The target was a cupin domain-containing protein from Oscillatoriaceae.

Target sequence, possibly a single domain: MNKSKINLGLEELKKEWEQKGFKCEIYQTNSVESWSNPGHKTDEFIILIEGEMEIYFQGQTYYPPIGEIFKIPAKVPHKTRYGNSTCLYWIYAFDWQWNEDGVGIEEGKIRSPKVKSGASHICKKVP

Starting antibody Fv, numbered sequentially along each chain: VH: QVQLQESGPGLVKPSETLSLTCTVSGFSGSSFEVHWVRQAPGKGLEWLGVIEFGAISQYNTPFTSRLTISVDTSKNQFSLKLSSVTAADTAVYYCAREGSDYFSHWGQGTLVTVSS VL: EIVLTQSPDFQSVTPKEKVTITCRASQSVFEFLHWYQQKPDQSPKLLIKHANELESGIPSRFSGSGSGTDFTLTINSLEAEDAATYYCQQQRSHQATFGQGTKLEIK

The two are predicted to dock like this:
Amino acid sequence: MNKSKINLGLEELKKEWEQKGFKCEIYQTNSVESWSNPGHKTDEFIILIEGEMEIYFQGQTYYPPIGEIFKIPAKVPHKTRYGNSTCLYWIYAFDWQWNEDGVGIEEGKIRSPKVKSGASHICKKVP
Amino acid sequence: QVQLQESGPGLVKPSETLSLTCTVSGFSGSSFEVHWVRQAPGKGLEWLGVIEFGAISQYNTPFTSRLTISVDTSKNQFSLKLSSVTAADTAVYYCAREGSDYFSHWGQGTLVTVSS
Amino acid sequence: EIVLTQSPDFQSVTPKEKVTITCRASQSVFEFLHWYQQKPDQSPKLLIKHANELESGIPSRFSGSGSGTDFTLTINSLEAEDAATYYCQQQRSHQATFGQGTKLEIK
């Protein structure tokens, strides 16, 4: 999937979500990632475009299918795992600061922890 | 800088309850998970359980009826209680801090011997 | 439960030798498999996370590879201090399991 098609999908999401106070971004990985979050103030939504992810909260593990919107509820502690070539639309209204091991330590900017720089690959599919 | 320290009695009688405390220091912030892992003499590592973000305990299936893991977040103290112990519960008990999905920091371990 | 099976259980090795240890998972764990080193009378120490990401402070002679069900830990030029037991670990679905361990001894 080339960047032009992915960007068109993002623009459609922005029309729906930004007036509701959410940021919409493309999130891409070039290595596996795992995160542990003690809960954030707002709902979070993810739409997987390519790759694999696992989401865990309230004792249940979920494997979002490609193209389906998935909600992580506000204030619920959760963990996320991303495969090494994962691409998604990320719809969120929070920032969170992370330690070296990928655990949220306070609400803040996402660029801490020491996370590898964003992916340079082109996502293969747009839902 | 992150340090974990197990403490508790080194000797427990059969049928009684093994009780251990793990004290965690060296970081700020309220969000961390501490797991318990044990190792019988000469044997491998066995995961016991975790208390997730101070609310939900998850236990390895064989231990669900005997194990309680709890936390006092004001003291950064995690507790393990294992009831009805036998000689098979003799082991070194570790607490370990989970990062996002791996055990990044381990305590030194404490040997608990179950003996009459 | 996801079972991790390591191979070999034990290996006697010579310094400077390349050593390979394998871990096979009974179900896919994606890349979320981790390796630990445990020296006698010591706590386990994290070596490699997410199959191939070397932990900070670990010598570059250690490397890991694999995904899904088949994983490998490699020590490219063994040093005497590498005599230890090595464990793989996963916690997909938040139930952690360890491999049975691979003990390396120096000849």

All structures, gains and losses described here were computed rather than measured.

The first step combined heavy-chain F53->Y in CDR-H2 with heavy-chain Y102->V in CDR-H3, and ranked far worse than the starting design. F53 had rested against target N37, P38 and P77, while Y102 had touched and hydrogen-bonded to target D101. The replacements added a hydroxyl beside a proline-rich patch and removed an aromatic donor beside a carboxylate. Either could have been costly, but the variant could not be placed reliably on the target. The starting design remained the baseline.

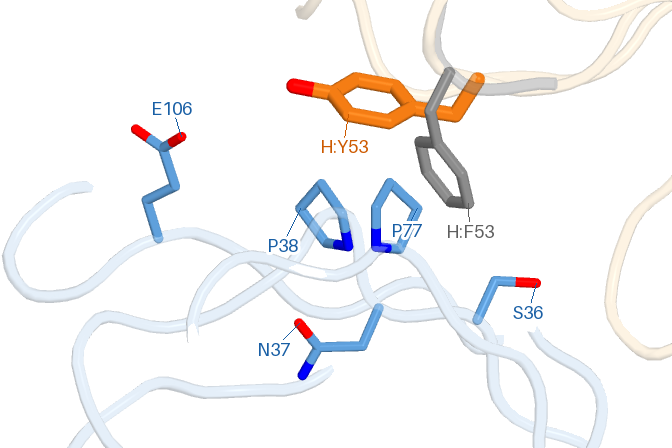
Heavy-chain F53->Y is shown with target N37, P38 and P77, the old side chain in gray, the new one in orange and target residues in blue. The close-ups each come from a single predicted structure, whose polar contacts are dashed; the text counts only contacts that most of the models share.

Heavy-chain F32->Y, in CDR-H1, came next and produced a predicted gain. The phenylalanine had made no persistent contact, whereas the tyrosine hydrogen-bonded to target N99 and D101 and lay against D101 and V103 in the same loop. Its hydroxyl probably allowed the ring to engage this polar surface. Elsewhere, heavy-chain S100 lost its backbone-to-backbone bond with target D101 and its contact with target G102, and heavy-chain D101 lost its hydrogen bond to target S34. The replacement was carried into the new baseline.

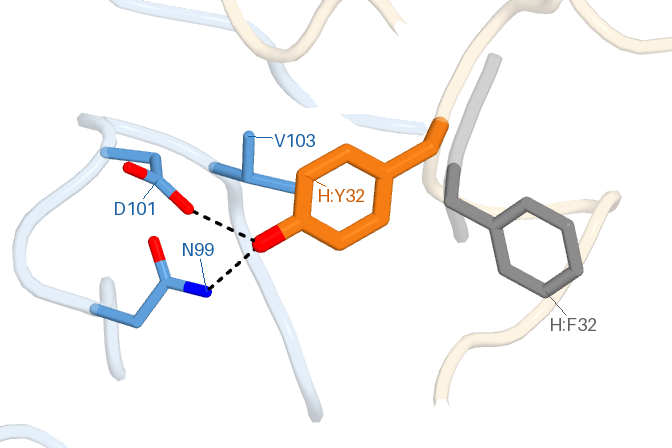
Heavy-chain F32->Y is shown with target N99, D101 and V103.

When heavy-chain F53->G was paired with light-chain E31->Q in CDR-L1, predicted affinity fell sharply. In the baseline, F53 lay against target P77 and K79, and E31 against target V32. Glycine removed the ring entirely and may have loosened CDR-H2, whereas glutamine largely preserved the shape of glutamate. The glycine was thus the likelier cause, although no dependable model of the complex was available to confirm this. Neither replacement was kept.

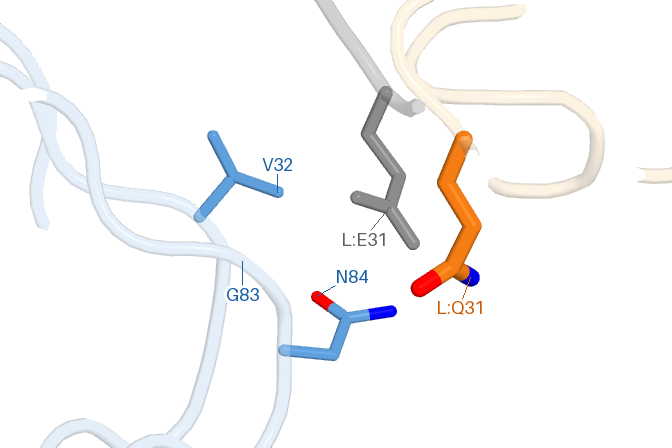
Light-chain E31->Q appears beside target V32, G83 and N84.

The fourth step, light-chain Q91->E and H94->Y in CDR-L3, was far inferior by the score. Q91 had hydrogen-bonded to target R81 through its backbone, and H94 had leaned on target Y56 and K79. A new charge at position 91 or a larger ring at 94 might have disturbed the loop, but the variant's own contacts were uncertain, and the baseline stood.

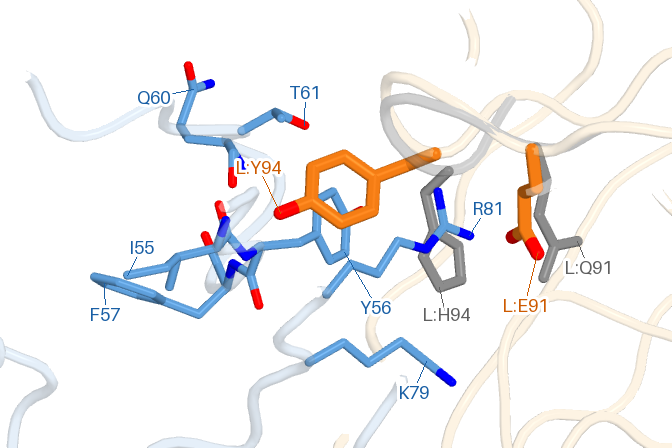
Light-chain Q91->E and H94->Y are overlaid on the baseline structure near target Y56, K79 and R81.

Heavy-chain S100->L in CDR-H3, together with light-chain H50->F in CDR-L2, gave a large predicted loss. S100 had fitted against target S34 and W35, hydrogen-bonding to the S34 side chain and to the target backbone at S34 and D101. H50 had also bonded to target S34 while touching V32. Neither leucine nor phenylalanine can form side-chain hydrogen bonds, which plausibly made them poor partners for this polar site. The pair was discarded.

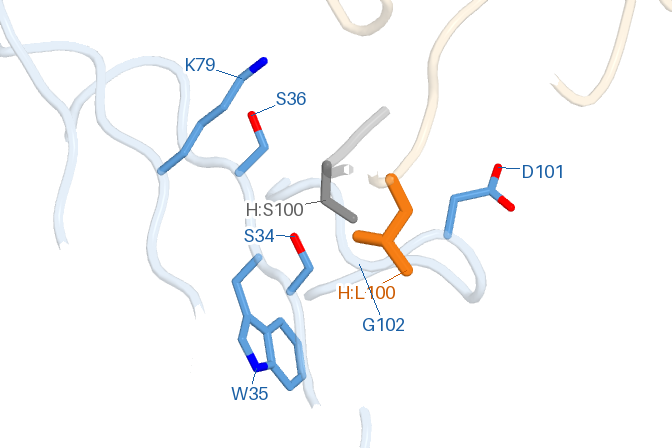
Heavy-chain S100->L is drawn among target S34, W35, S36 and D101.

In the sixth step, heavy-chain F53->D accompanied light-chain R92->D in CDR-L3, and the design ranked far below the baseline. F53 had covered target P77 and K79, and R92 had lain along target Y63 and hydrogen-bonded to it. Aspartate offered little nonpolar surface at either site. At position 92 it also reversed the charge near target E54, the arginine's salt-bridge partner in the starting design. These possible penalties could not be separated, and both replacements were dropped.

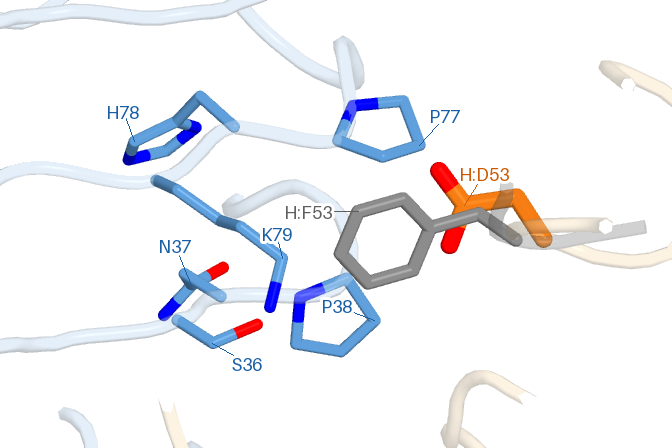
Heavy-chain F53->D is superimposed on the baseline structure beside target P38, P77 and K79.

The adjacent light-chain replacements R92->F and S93->Y lowered predicted affinity steeply. Both original residues had hydrogen-bonded to target Y63, and S93 had also touched target T61 and bonded through its backbone to target E54. Neighbouring aromatic rings may have crowded this polar patch, though their positions could not be established. The baseline was retained.

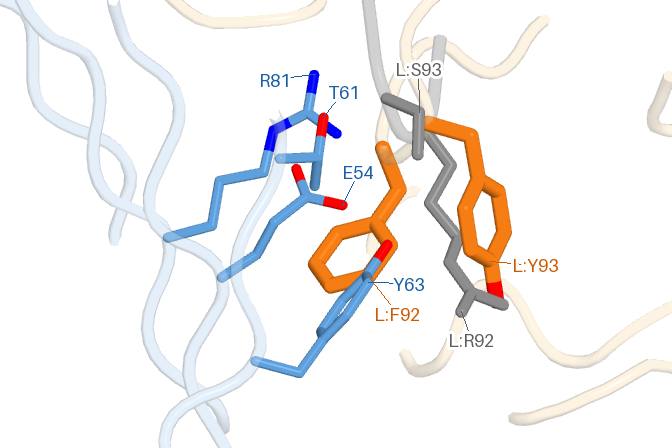
Light-chain R92->F and S93->Y are overlaid on the baseline structure with target E54, T61 and Y63.

The eighth step introduced light-chain R92->Y alone and likewise ranked far worse. No trustworthy bound arrangement emerged, but here the loss could be assigned to a single position. Tyrosine could in principle have touched and hydrogen-bonded to target Y63, so the result suggested that the arginine's flexible reach, or its positive charge near target E54, was important. R92 stayed in the baseline.

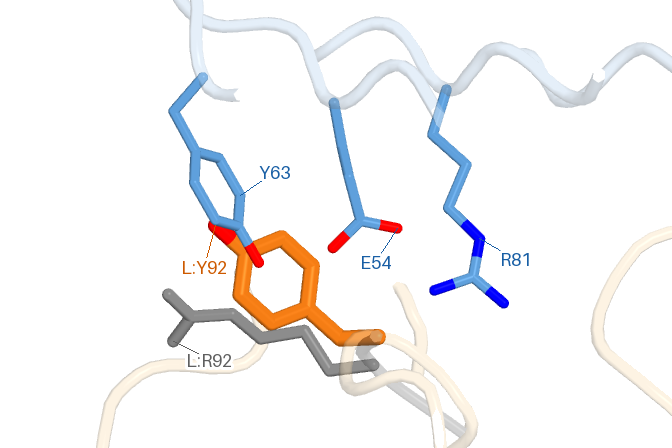
Light-chain R92->Y is superimposed on the baseline structure near target E54, Y63 and R81.

Heavy-chain D101->I in CDR-H3 and light-chain R92->Q together brought a large predicted loss. Heavy-chain D101 had contacted target S34 and formed a salt bridge with target R81, a pairing unavailable to isoleucine. Glutamine at position 92 kept a polar group that might have served target Y63, but was shorter than arginine and neutral. Weakened charge complementarity at either site was a reasonable explanation, and the pair was set aside.

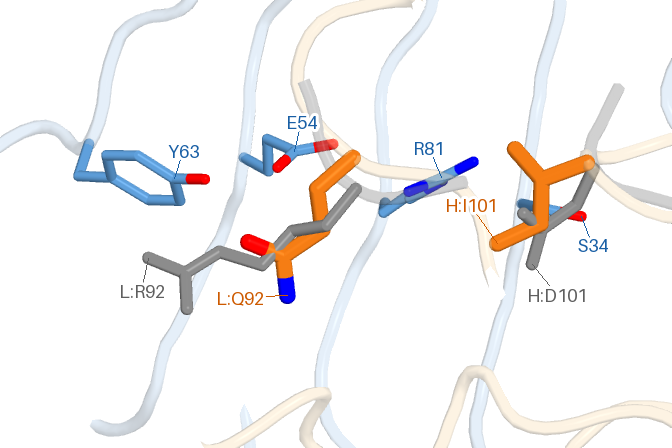
Heavy-chain D101->I and light-chain R92->Q are laid over the baseline structure with target S34, E54, Y63 and R81.

The tenth step joined heavy-chain E52->L in CDR-H2 to light-chain F32->E in CDR-L1, and proved greatly inferior by the score. Heavy-chain E52 had touched and hydrogen-bonded to target Y56, while light-chain F32 had nestled against target V32, R81 and Y82. Leucine could not accept that hydrogen bond, and glutamate lacked the ring's broad face. Any attraction between the new glutamate and target R81 was apparently insufficient, and the baseline was unchanged.

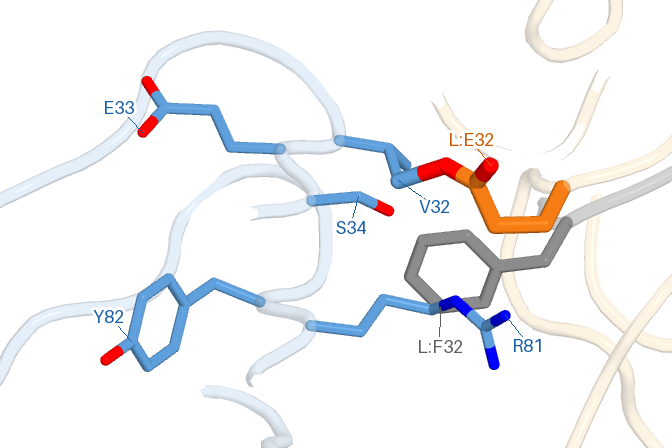
Light-chain F32->E appears with target V32, R81 and Y82.

With heavy-chain Y32->G and E52->S, predicted affinity dropped far below that of the baseline. Glycine removed the side chain that had engaged target N99, D101 and V103, and serine may have been too short to reach target Y56. The modelled complex was too uncertain to show which mattered more, and neither replacement was carried forward.

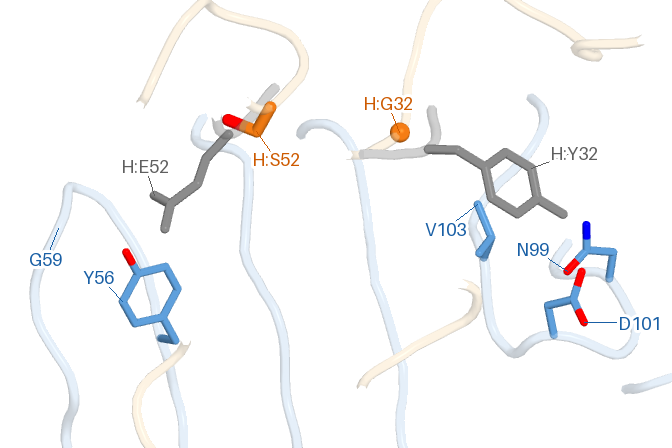
Heavy-chain Y32->G and E52->S are overlaid on the baseline structure with target Y56, N99, D101 and V103.

In the twelfth step, heavy-chain F53->D and Y102->L ranked far worse and were rejected. Y102 only grazed target S34 and D101 in this baseline, so suspicion fell on the loss of the F53 ring from target P77 and K79. Tyrosine, glycine and aspartate at position 53 had all accompanied large losses, consistent with a preference for a nonpolar ring, although none had been tested alone.

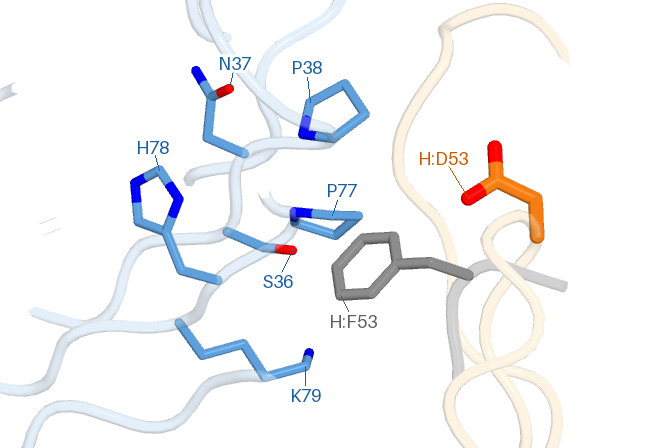
Heavy-chain F53->D is laid over the baseline structure near target N37, P38, P77 and K79.

Light-chain E31->Q was then combined with light-chain Q91->Y, and the result was superior by the score. Q31 lay against target V32 as the glutamate had, and Y91 kept the backbone hydrogen bond to target R81. Target S34 regained its bond to heavy-chain D101 and lost one to heavy-chain S100. These contacts did not explain the gain. Glutamine was evidently tolerated here, however, which further implicated F53->G in the third step. Both replacements entered the baseline.

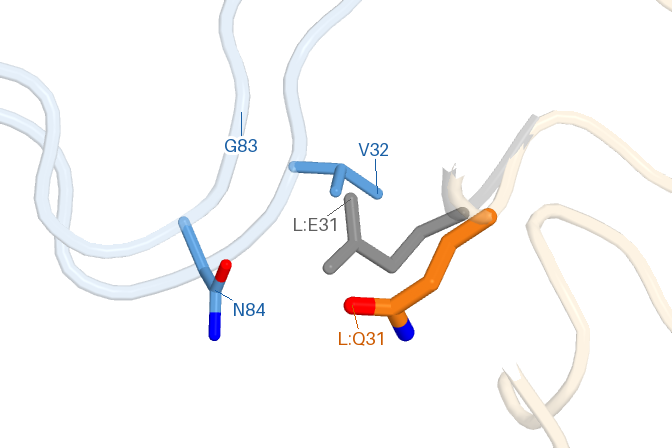
Light-chain E31->Q is drawn with target V32, G83 and N84.

Heavy-chain G99->A in CDR-H3 and light-chain E53->R in CDR-L2 followed, and predicted affinity rose. The glycine backbone had hydrogen-bonded to target S36, whereas alanine rested against target D101. Light-chain E53 had only brushed target V32, and the arginine stayed similarly peripheral, near target S31 and V32. Heavy-chain S31 gained a hydrogen bond to the backbone of target I105, and heavy-chain Y32 came into contact with that residue. Target D101 lost its hydrogen bond to heavy-chain Y32 and its salt bridge to heavy-chain R97, while the bond to target S34 returned from heavy-chain D101 to S100. The added methyl may have repositioned CDR-H3, or the charge reversal may have suited an acidic surface, but neither effect was isolated. Both replacements were kept.

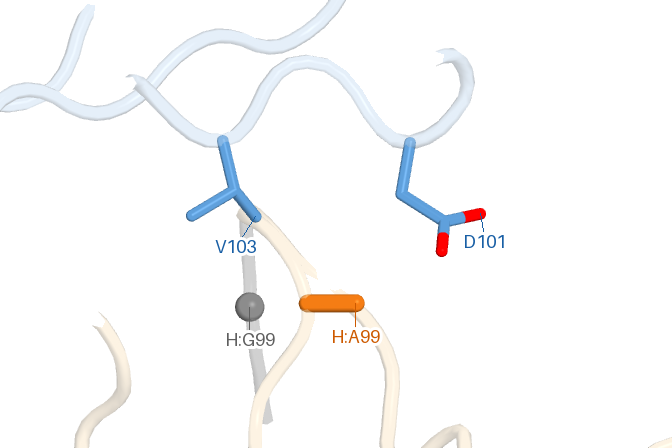
Heavy-chain G99->A is shown beside target D101 and V103.

This design was the best overall, carrying heavy-chain F32->Y and G99->A and light-chain E31->Q, E53->R and Q91->Y. It ranked far better than the starting design, and its interface was predicted with moderate confidence.

Final sequence: VH: QVQLQESGPGLVKPSETLSLTCTVSGFSGSSYEVHWVRQAPGKGLEWLGVIEFGAISQYNTPFTSRLTISVDTSKNQFSLKLSSVTAADTAVYYCAREASDYFSHWGQGTLVTVSS VL: EIVLTQSPDFQSVTPKEKVTITCRASQSVFQFLHWYQQKPDQSPKLLIKHANRLESGIPSRFSGSGSGTDFTLTINSLEAEDAATYYCQQYRSHQATFGQGTKLEIK

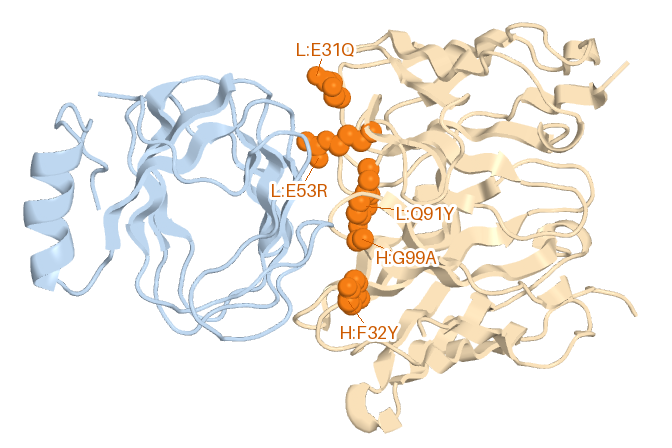
The whole final complex is shown with the target in pale blue, the binder in pale orange and side chains that differ from the start as orange spheres.

Taken together, the predictions favored a binder that matched the target's exposed charges and placed rings on the surfaces around them. The clearest evidence supported tyrosine at heavy-chain 32, facing the target loop from N99 to I105, and arginine at light-chain 92, facing target E54. The final model also paired acidic heavy-chain E33 and E98, neither of which was varied, with target K79, and heavy-chain D101 with target R81. Paired replacements argued less directly for keeping phenylalanine at heavy-chain 53 against the target prolines and at light-chain 32 against target V32 and R81. They similarly favored hydrogen-bonding side chains at heavy-chain 100 and light-chain 50 for target S34, and glutamate at heavy-chain 52 for target Y56. Predicted gains came where side chains had been lightly engaged or the backbone made the contact. The changes to avoid, by these predictions, were removing contacting rings, putting hydrophobic bulk in place of polar partners, and neutralizing or reversing complementary charges.